A helical minibinder against the thioesterase PaaI

The starting design is a 93-residue minibinder that lays its first two helices against the N-terminal helix of hydroxyphenylacetyl-CoA thioesterase PaaI from Gammaproteobacteria. All structures and binding effects here are computed, and none has been measured.

Target: MQTSTQTQQALAEACVNTLYQRDVASQDLGMKLISIAPGQVVMEMKITEKMLNGHKICHGGYIFALADSTFAFASNSENFSSVATDCMIDYVKPGKLNDLLTARAKQIDQGKRVGYYDVSITNQEGVKVAHFRGKSYRLGGAILDEDGESK

Starting binder: SDEVSLKQLRLILRYIKRDAKRIKNKKEKMNFLKHQYKLNKRIEKALLQAIKEAKKAGTKKGKKRLKQYKKALKETKKILKKIKKLLKEAEKQ

A model of the two together, with the target as the first chain:
Amino acid sequence: MQTSTQTQQALAEACVNTLYQRDVASQDLGMKLISIAPGQVVMEMKITEKMLNGHKICHGGYIFALADSTFAFASNSENFSSVATDCMIDYVKPGKLNDLLTARAKQIDQGKRVGYYDVSITNQEGVKVAHFRGKSYRLGGAILDEDGESK
Amino acid sequence: SDEVSLKQLRLILRYIKRDAKRIKNKKEKMNFLKHQYKLNKRIEKALLQAIKEAKKAGTKKGKKRLKQYKKALKETKKILKKIKKLLKEAEKQ
């Protein structure tokens, strides 16, 4: 196994956990980090009653939030500070009360500045609930640096 | 290529120290530190194998890579030693 691969794994965990610790929005919605790798993040979120719309299915905005957070962590997992520029979601099947949604973000392509990520969201039965695509932009800074911002 | 950044290893160490301080719950801190130990043991294993391969090559390129790998190994062992110290401190909490 390559030494750079193992180091990049440790760095990805450091970057994502640093951001997640400060992410009150994701934590308030009950999003949990499941796995972290360079350009790949998996999160889970349980659909709760407060997330239901008038049809008693999960409001699409909460599904979008899960996809967006998972994308953000994946796009920042290589220690290049990144923001979203374009996001799109396709809703495939409804999310229902007590479903455990799993969001799996994967880096599709990464240029110098612009990256593209897919996020697949499934429920506890493996049923596709939504698919998300995000476009990221690298700002030029780092998540972790030596000037002490990581304190 | 299979190159390891000393800068990245130093950032990893700083992150570990920072988060070990931030986590106040003993069980959570111990779990974090044990996980970090496993990750950095994988880095150490990979470096030891890379050193063996560089020694066998015996080329000018192999000697340059050997020097780089040895520096990274020293830094990784520093990380592992610090994690062990932090684990001992957390156990006394």

The binder's first helix runs along the target helix as far as Gln21 and reaches a C-terminal loop at Leu144 to Glu146. Its second helix covers the target's Thr3, Gln6, Thr7 and Glu13, while its N-terminal loop also meets Thr3. Each mutant is compared with the parent sequence, meaning the best design so far.

Predicted binding by the K7R, Q8H mutant falls far below that of the parent sequence. Binder Lys7 only grazes the target's Glu146, whereas binder Gln8 hydrogen-bonds to target Gln8 and rests on target Leu11. The mutant has no reliable pose, so neither substitution can be singled out.

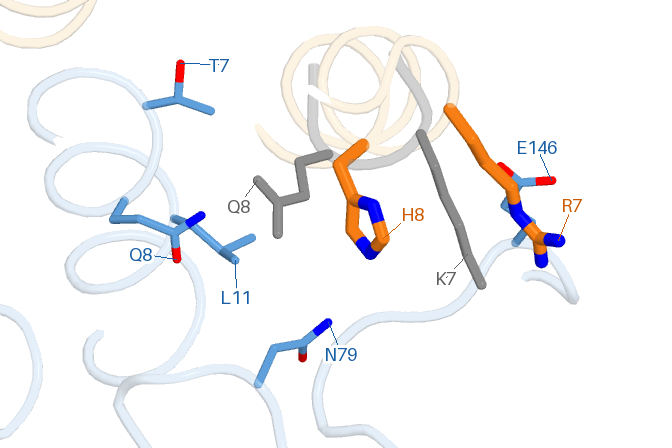
K7R and Q8H overlaid on the parent pose near target Gln8, Leu11 and Glu146, with old side chains gray, new ones orange and target residues blue. Dashes in these pictures mark polar contacts in a single prediction; only those that persist from model to model count as bonds in the text.

Introducing S5D and Q8H lowers the predicted affinity. Binder position 5 makes no lasting contact either way. His8 still lies against target Leu11 but lacks the hydrogen bond to target Gln8 in this model. That loss may contribute, although binder Asp19 gains a bond to target Gln21.

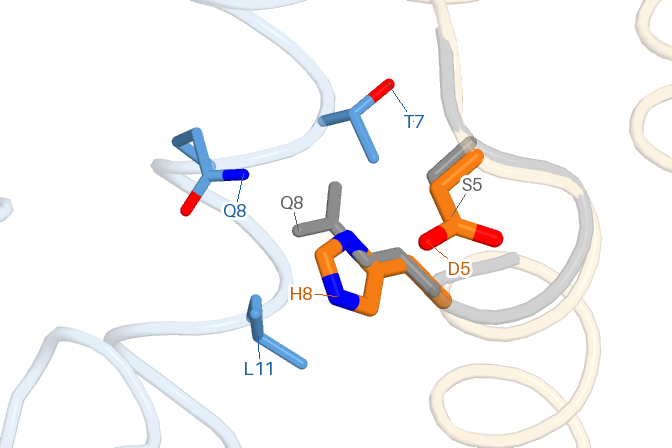
Q8H and S5D, with target Thr7, Gln8 and Leu11.

Together, Q68N and Y69W improve modelled binding, and both are carried forward. In the binder's third helix, position 68 stays off the target, but Trp69 hydrogen-bonds to target Thr3, which tyrosine only brushed. The indole NH may be better placed to reach it. Binder Asp2 meanwhile trades its earlier contacts for a bond from its own backbone to Thr3.

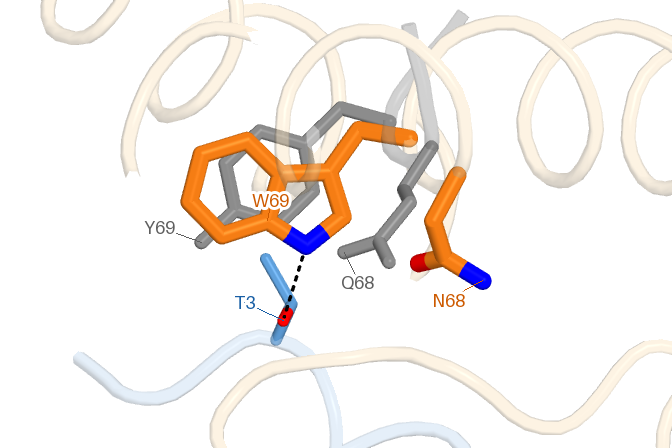
Y69W and Q68N, with target Thr3.

The prediction places N40Q with W69Y below the parent sequence. Restoring tyrosine removes the bond to target Thr3, and binder Gln40 gains only a glancing contact with target Ala10. This supports a role for the tryptophan without isolating it.

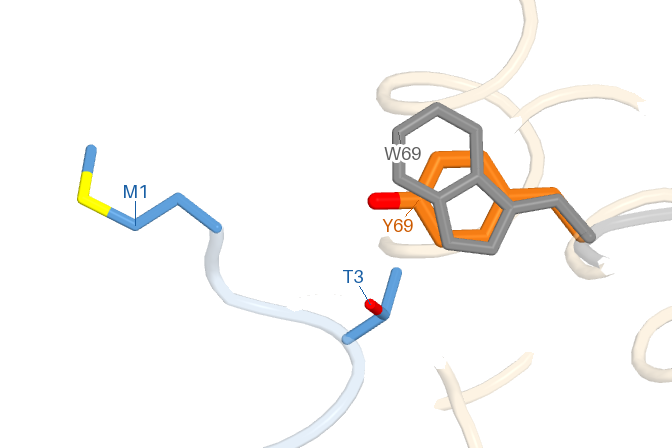
W69Y beside target Met1 and Thr3.

Swap in V4T and L9S and the binder is predicted to be much weaker, with no dependable pose. Binder Val4 had packed against target Thr3 and Thr7, with binder Leu9 at the fringe of Thr7. Both replacements put hydroxyls into this patch, plausibly weakening its nonpolar packing.

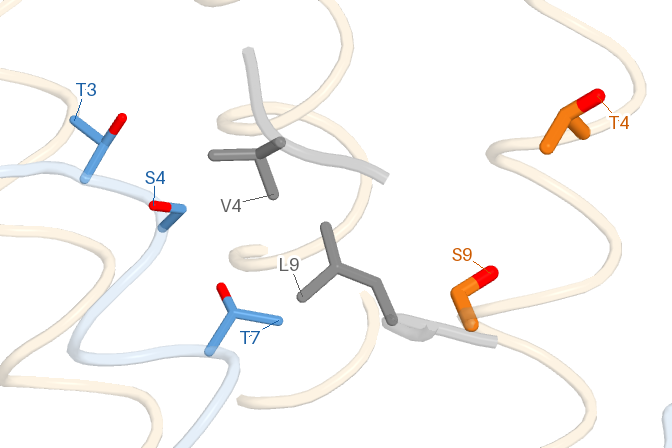
V4T and L9S overlaid on the parent pose near target Thr3, Ser4 and Thr7.

Computed binding by the R10K, A46K mutant trails far behind the parent sequence, and its placement is uncertain. Binder Arg10 had formed a salt bridge with target Glu146, and Ala46 sat against target Thr3. Lysine keeps the charge at 10 but changes its geometry, while at 46 it may be too long and polar.

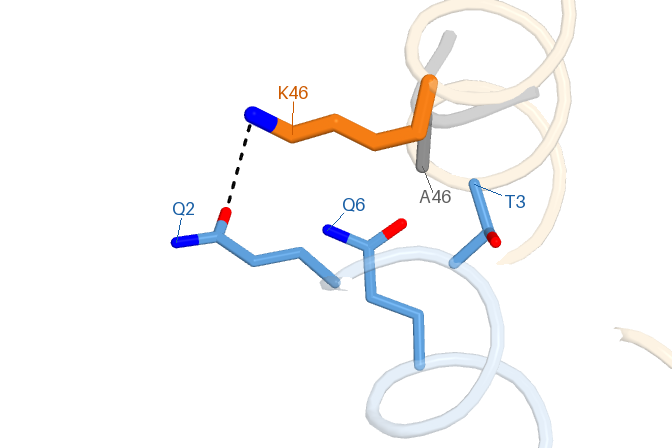
A46K beside target Gln2, Thr3 and Gln6.

Introducing Y15F, R22A and L39K sharply lowers the expected affinity and leaves no convincing pose. In the parent, binder Tyr15 lies on target Ala14 and bonds to Asn17, binder Arg22 bonds to target Gln21, and binder Leu39 covers target Ala10. Removing polar groups from the first two and charging the third could each do harm.

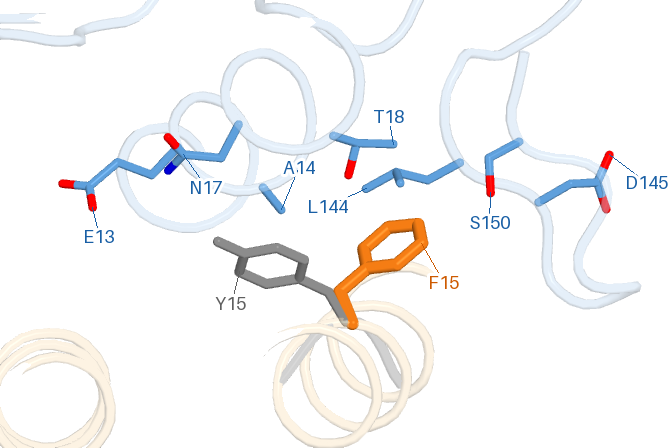
Y15F overlaid on the parent pose near target Glu13, Ala14, Asn17 and Thr18.

When introduced together, S1D and D19T improve predicted binding and join the parent sequence. Where binder Ser1 skimmed target Ser4, Asp1 bonds to it through its backbone. Position 19 has no persistent contact before or after. Binder Arg18 lets go of target Thr18 and binder Arg42 loosens from target Gln6, so the contacts explain the gain poorly.

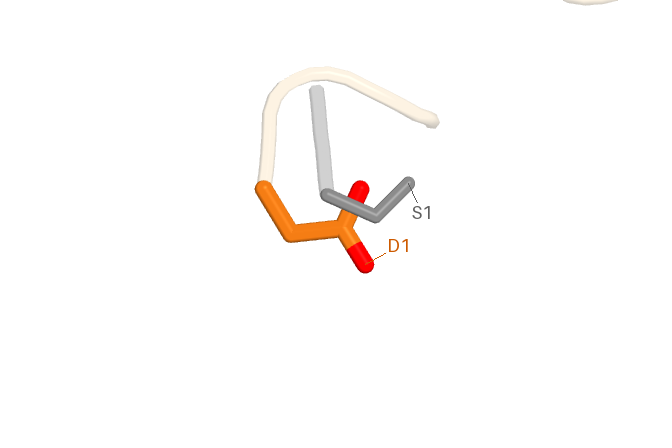
S1D, with no target residue close enough to be drawn.

The model ranks V4H with R42N below the parent sequence. Binder His4 abandons the packing valine made on target Thr3 and Thr7, while position 42 remains marginal to target Gln6. The backbone bonds from binder Asp1 and Asp2 disappear, as does the Arg10 salt bridge. Valine may help seat the N-terminal loop.

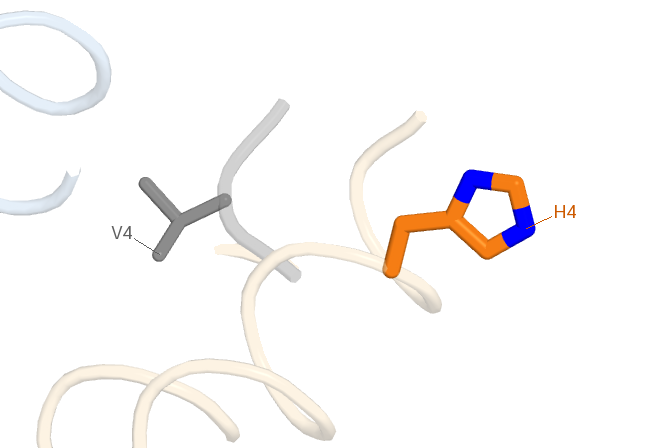
V4H with the old binder overlaid on the new pose and no target residue close enough to be drawn.

Swap in L9Q and R42Q and the predicted result is a weaker binder. Binder Gln42 packs against target Gln6, but Gln9 loses leucine's light touch on target Thr7, and binder Asp1 loses its bond to Ser4. A polar residue at 9 again accompanies a decline, though the contact changes are small.

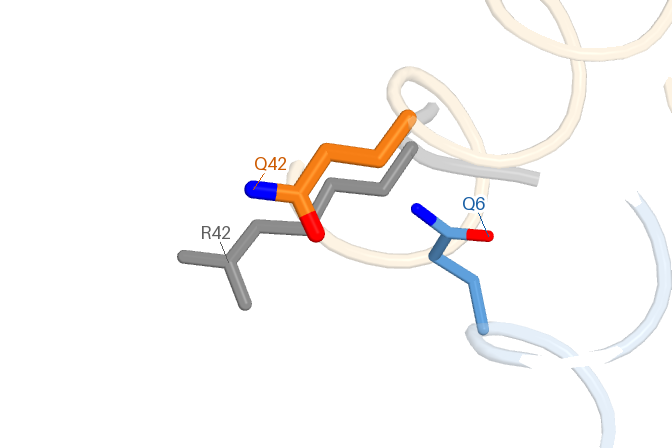
R42Q beside target Gln6.

Modelled binding by the E3T, R14Y mutant resembles that of the parent sequence, which is retained. Binder position 3 stays peripheral to target Ser4. Tyr14 gives up arginine's salt bridge and hydrogen bond to target Asp145 and its packing on Glu146. New bonds from binder Asp2 to target Thr3 and binder Arg18 to target Thr18 may compensate.

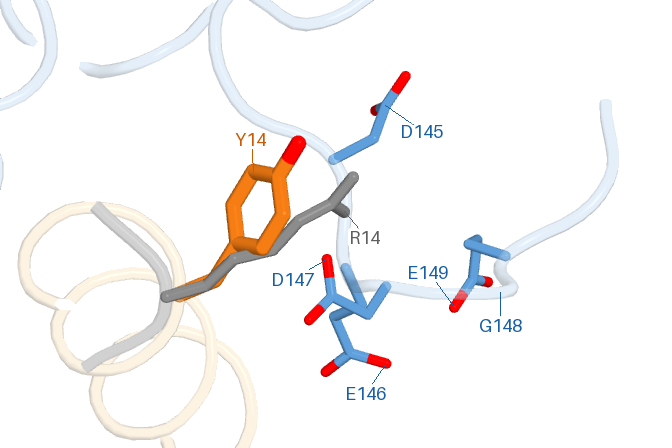
R14Y beside the target segment from Asp145 to Glu149.

Introducing R42E and I43L greatly lowers the computed affinity. Binder Glu42 hardly reaches target Gln6, like the arginine before it, and Leu43 packs on target Thr3 and Gln6 where isoleucine covered Gln6 and Thr7. Binder Arg10 and Leu11 both lose target Glu146. Either the altered branching or the charge reversal near an acidic target surface could be responsible.

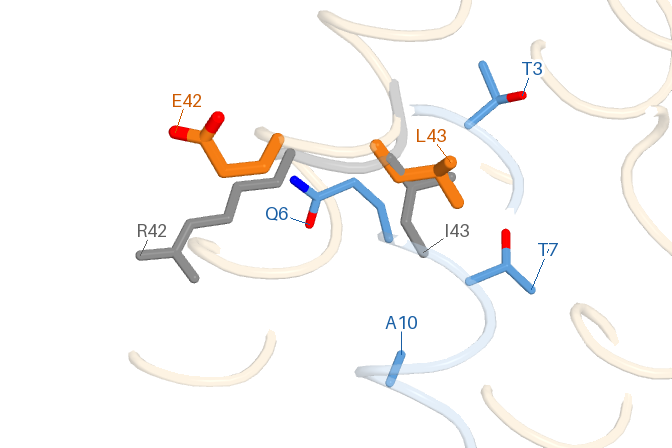
I43L and R42E, with target Thr3, Gln6, Thr7 and Ala10.

In combination, L11F, R22F and L47F have little effect on predicted binding, and the parent sequence stays. Binder Phe11 keeps target Leu144 and exchanges Asp145 and Glu146 for target Leu11, Ala14, Cys15 and Asp147. Binder Phe47 still meets target Thr3, but Phe22 leaves target Gln21. Losing the binder's Gln8 hydrogen bond and Arg10 salt bridge may offset the broader packing.

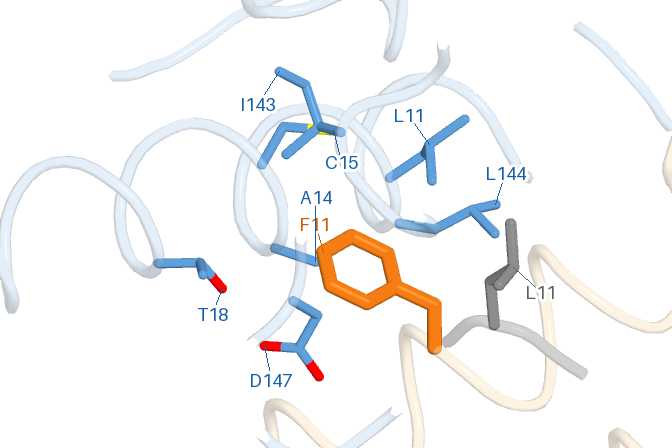
L11F among target Leu11, Ala14, Cys15, Leu144 and Asp147.

The calculation puts L9F with I12M far below the parent sequence. Binder Phe9 gets no better hold on target Thr7, and Met12 keeps target Ala10 but loses Leu11. Binder Val4 slips off Thr7, and the Arg10 salt bridge breaks, although Lys7 forms one with target Asp145. These larger side chains may disturb the fit between the helices.

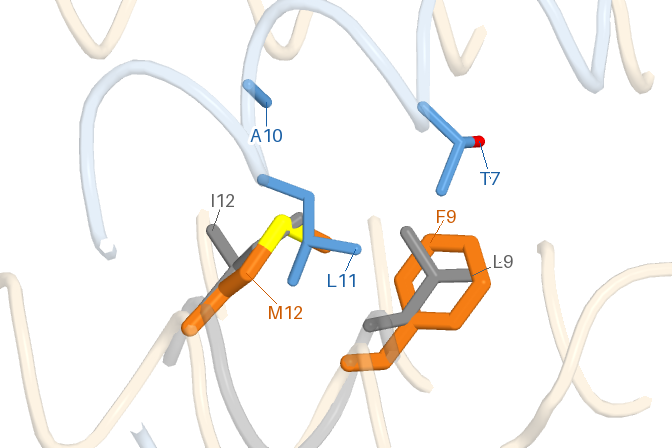
I12M and L9F, with target Thr7, Ala10 and Leu11.

Swap in R10Q and H35L and the binder is expected to be weaker. Neutral Gln10 cannot keep the salt bridge to target Glu146, and Leu35 cannot replace histidine's hydrogen bond to target Glu13. Both remove a partner for a target carboxylate, a likely cost despite added contacts between binder Asp2 and target Thr3.

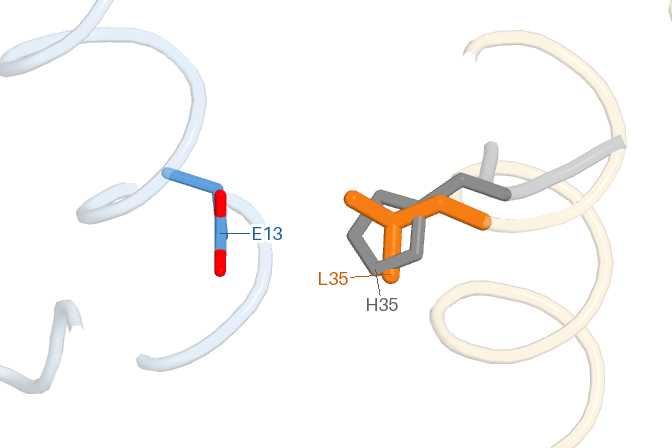
H35L beside target Glu13.

Predicted binding by the Q8H, A46V, Q49K mutant surpasses that of the parent sequence, and all three are kept. Here binder His8 preserves both the bond to target Gln8 and the packing on target Leu11, so its effect seems to depend on context. Val46 offers target Thr3 more nonpolar surface than alanine, while Lys49 stays off the target. Binder Val4, Leu9 and Leu39 gain packing on target Ser4, Thr7 and Ala10, respectively. Target Thr3 loses its contact with binder Leu47 and its bonds to Trp69 and the Asp2 backbone. No single substitution can take the credit.

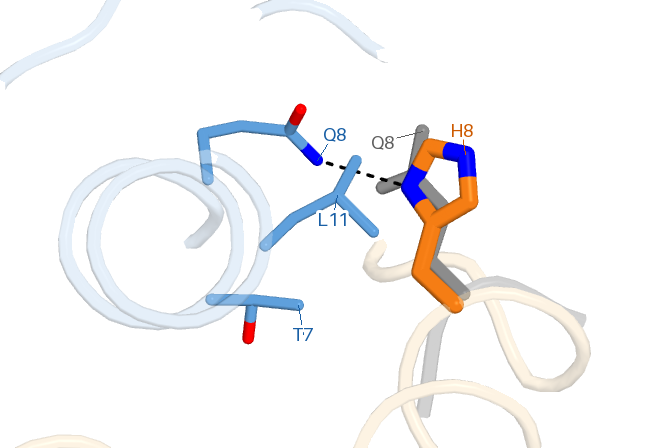
Q8H beside target Thr7, Gln8 and Leu11.

This mutant is the best overall, with a confidently modelled interface and predicted binding far better than the start. It carries S1D, Q8H, D19T, A46V, Q49K, Q68N and Y69W.

Final binder: DDEVSLKHLRLILRYIKRTAKRIKNKKEKMNFLKHQYKLNKRIEKVLLKAIKEAKKAGTKKGKKRLKNWKKALKETKKILKKIKKLLKEAEKQ

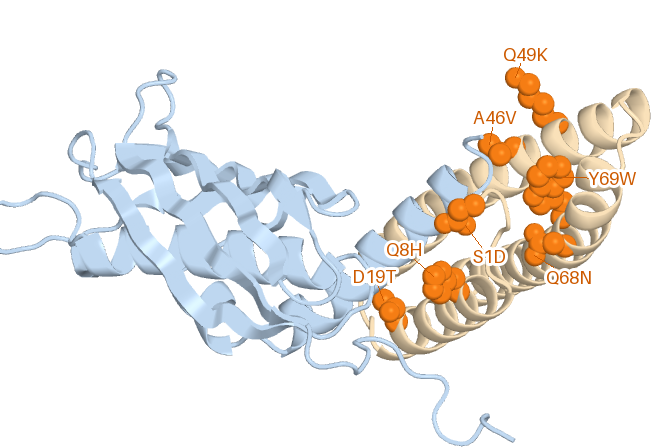
The final complex, with the target pale blue, the binder pale orange and side chains that differ from the start as orange spheres.

The predictions favor close nonpolar packing along the target's N-terminal helix, though substitutions always came in groups and individual preferences remain inferences. The binder's Val4, Leu9, Ile12, Leu39 and Ile43 cover the stretch from target Thr3 to Leu11, while Val46 and Trp69 pack against Thr3 and Asp2 hydrogen-bonds to it. Binder Tyr15 lies over target Ala14 and Asn17, and position 11 suits leucine, or apparently phenylalanine, against target Leu144.

Around this packing, the models favor binder Arg10 for target Glu146, His35 for target Glu13, and a hydrogen-bonding residue at 8 for target Gln8. Binder positions 14 and 22 seem more tolerant. They disfavor combinations that put polar residues at 4 or 9, lysine at 39 or 46, or replace the isoleucines at 12 and 43, even with another hydrophobic side chain.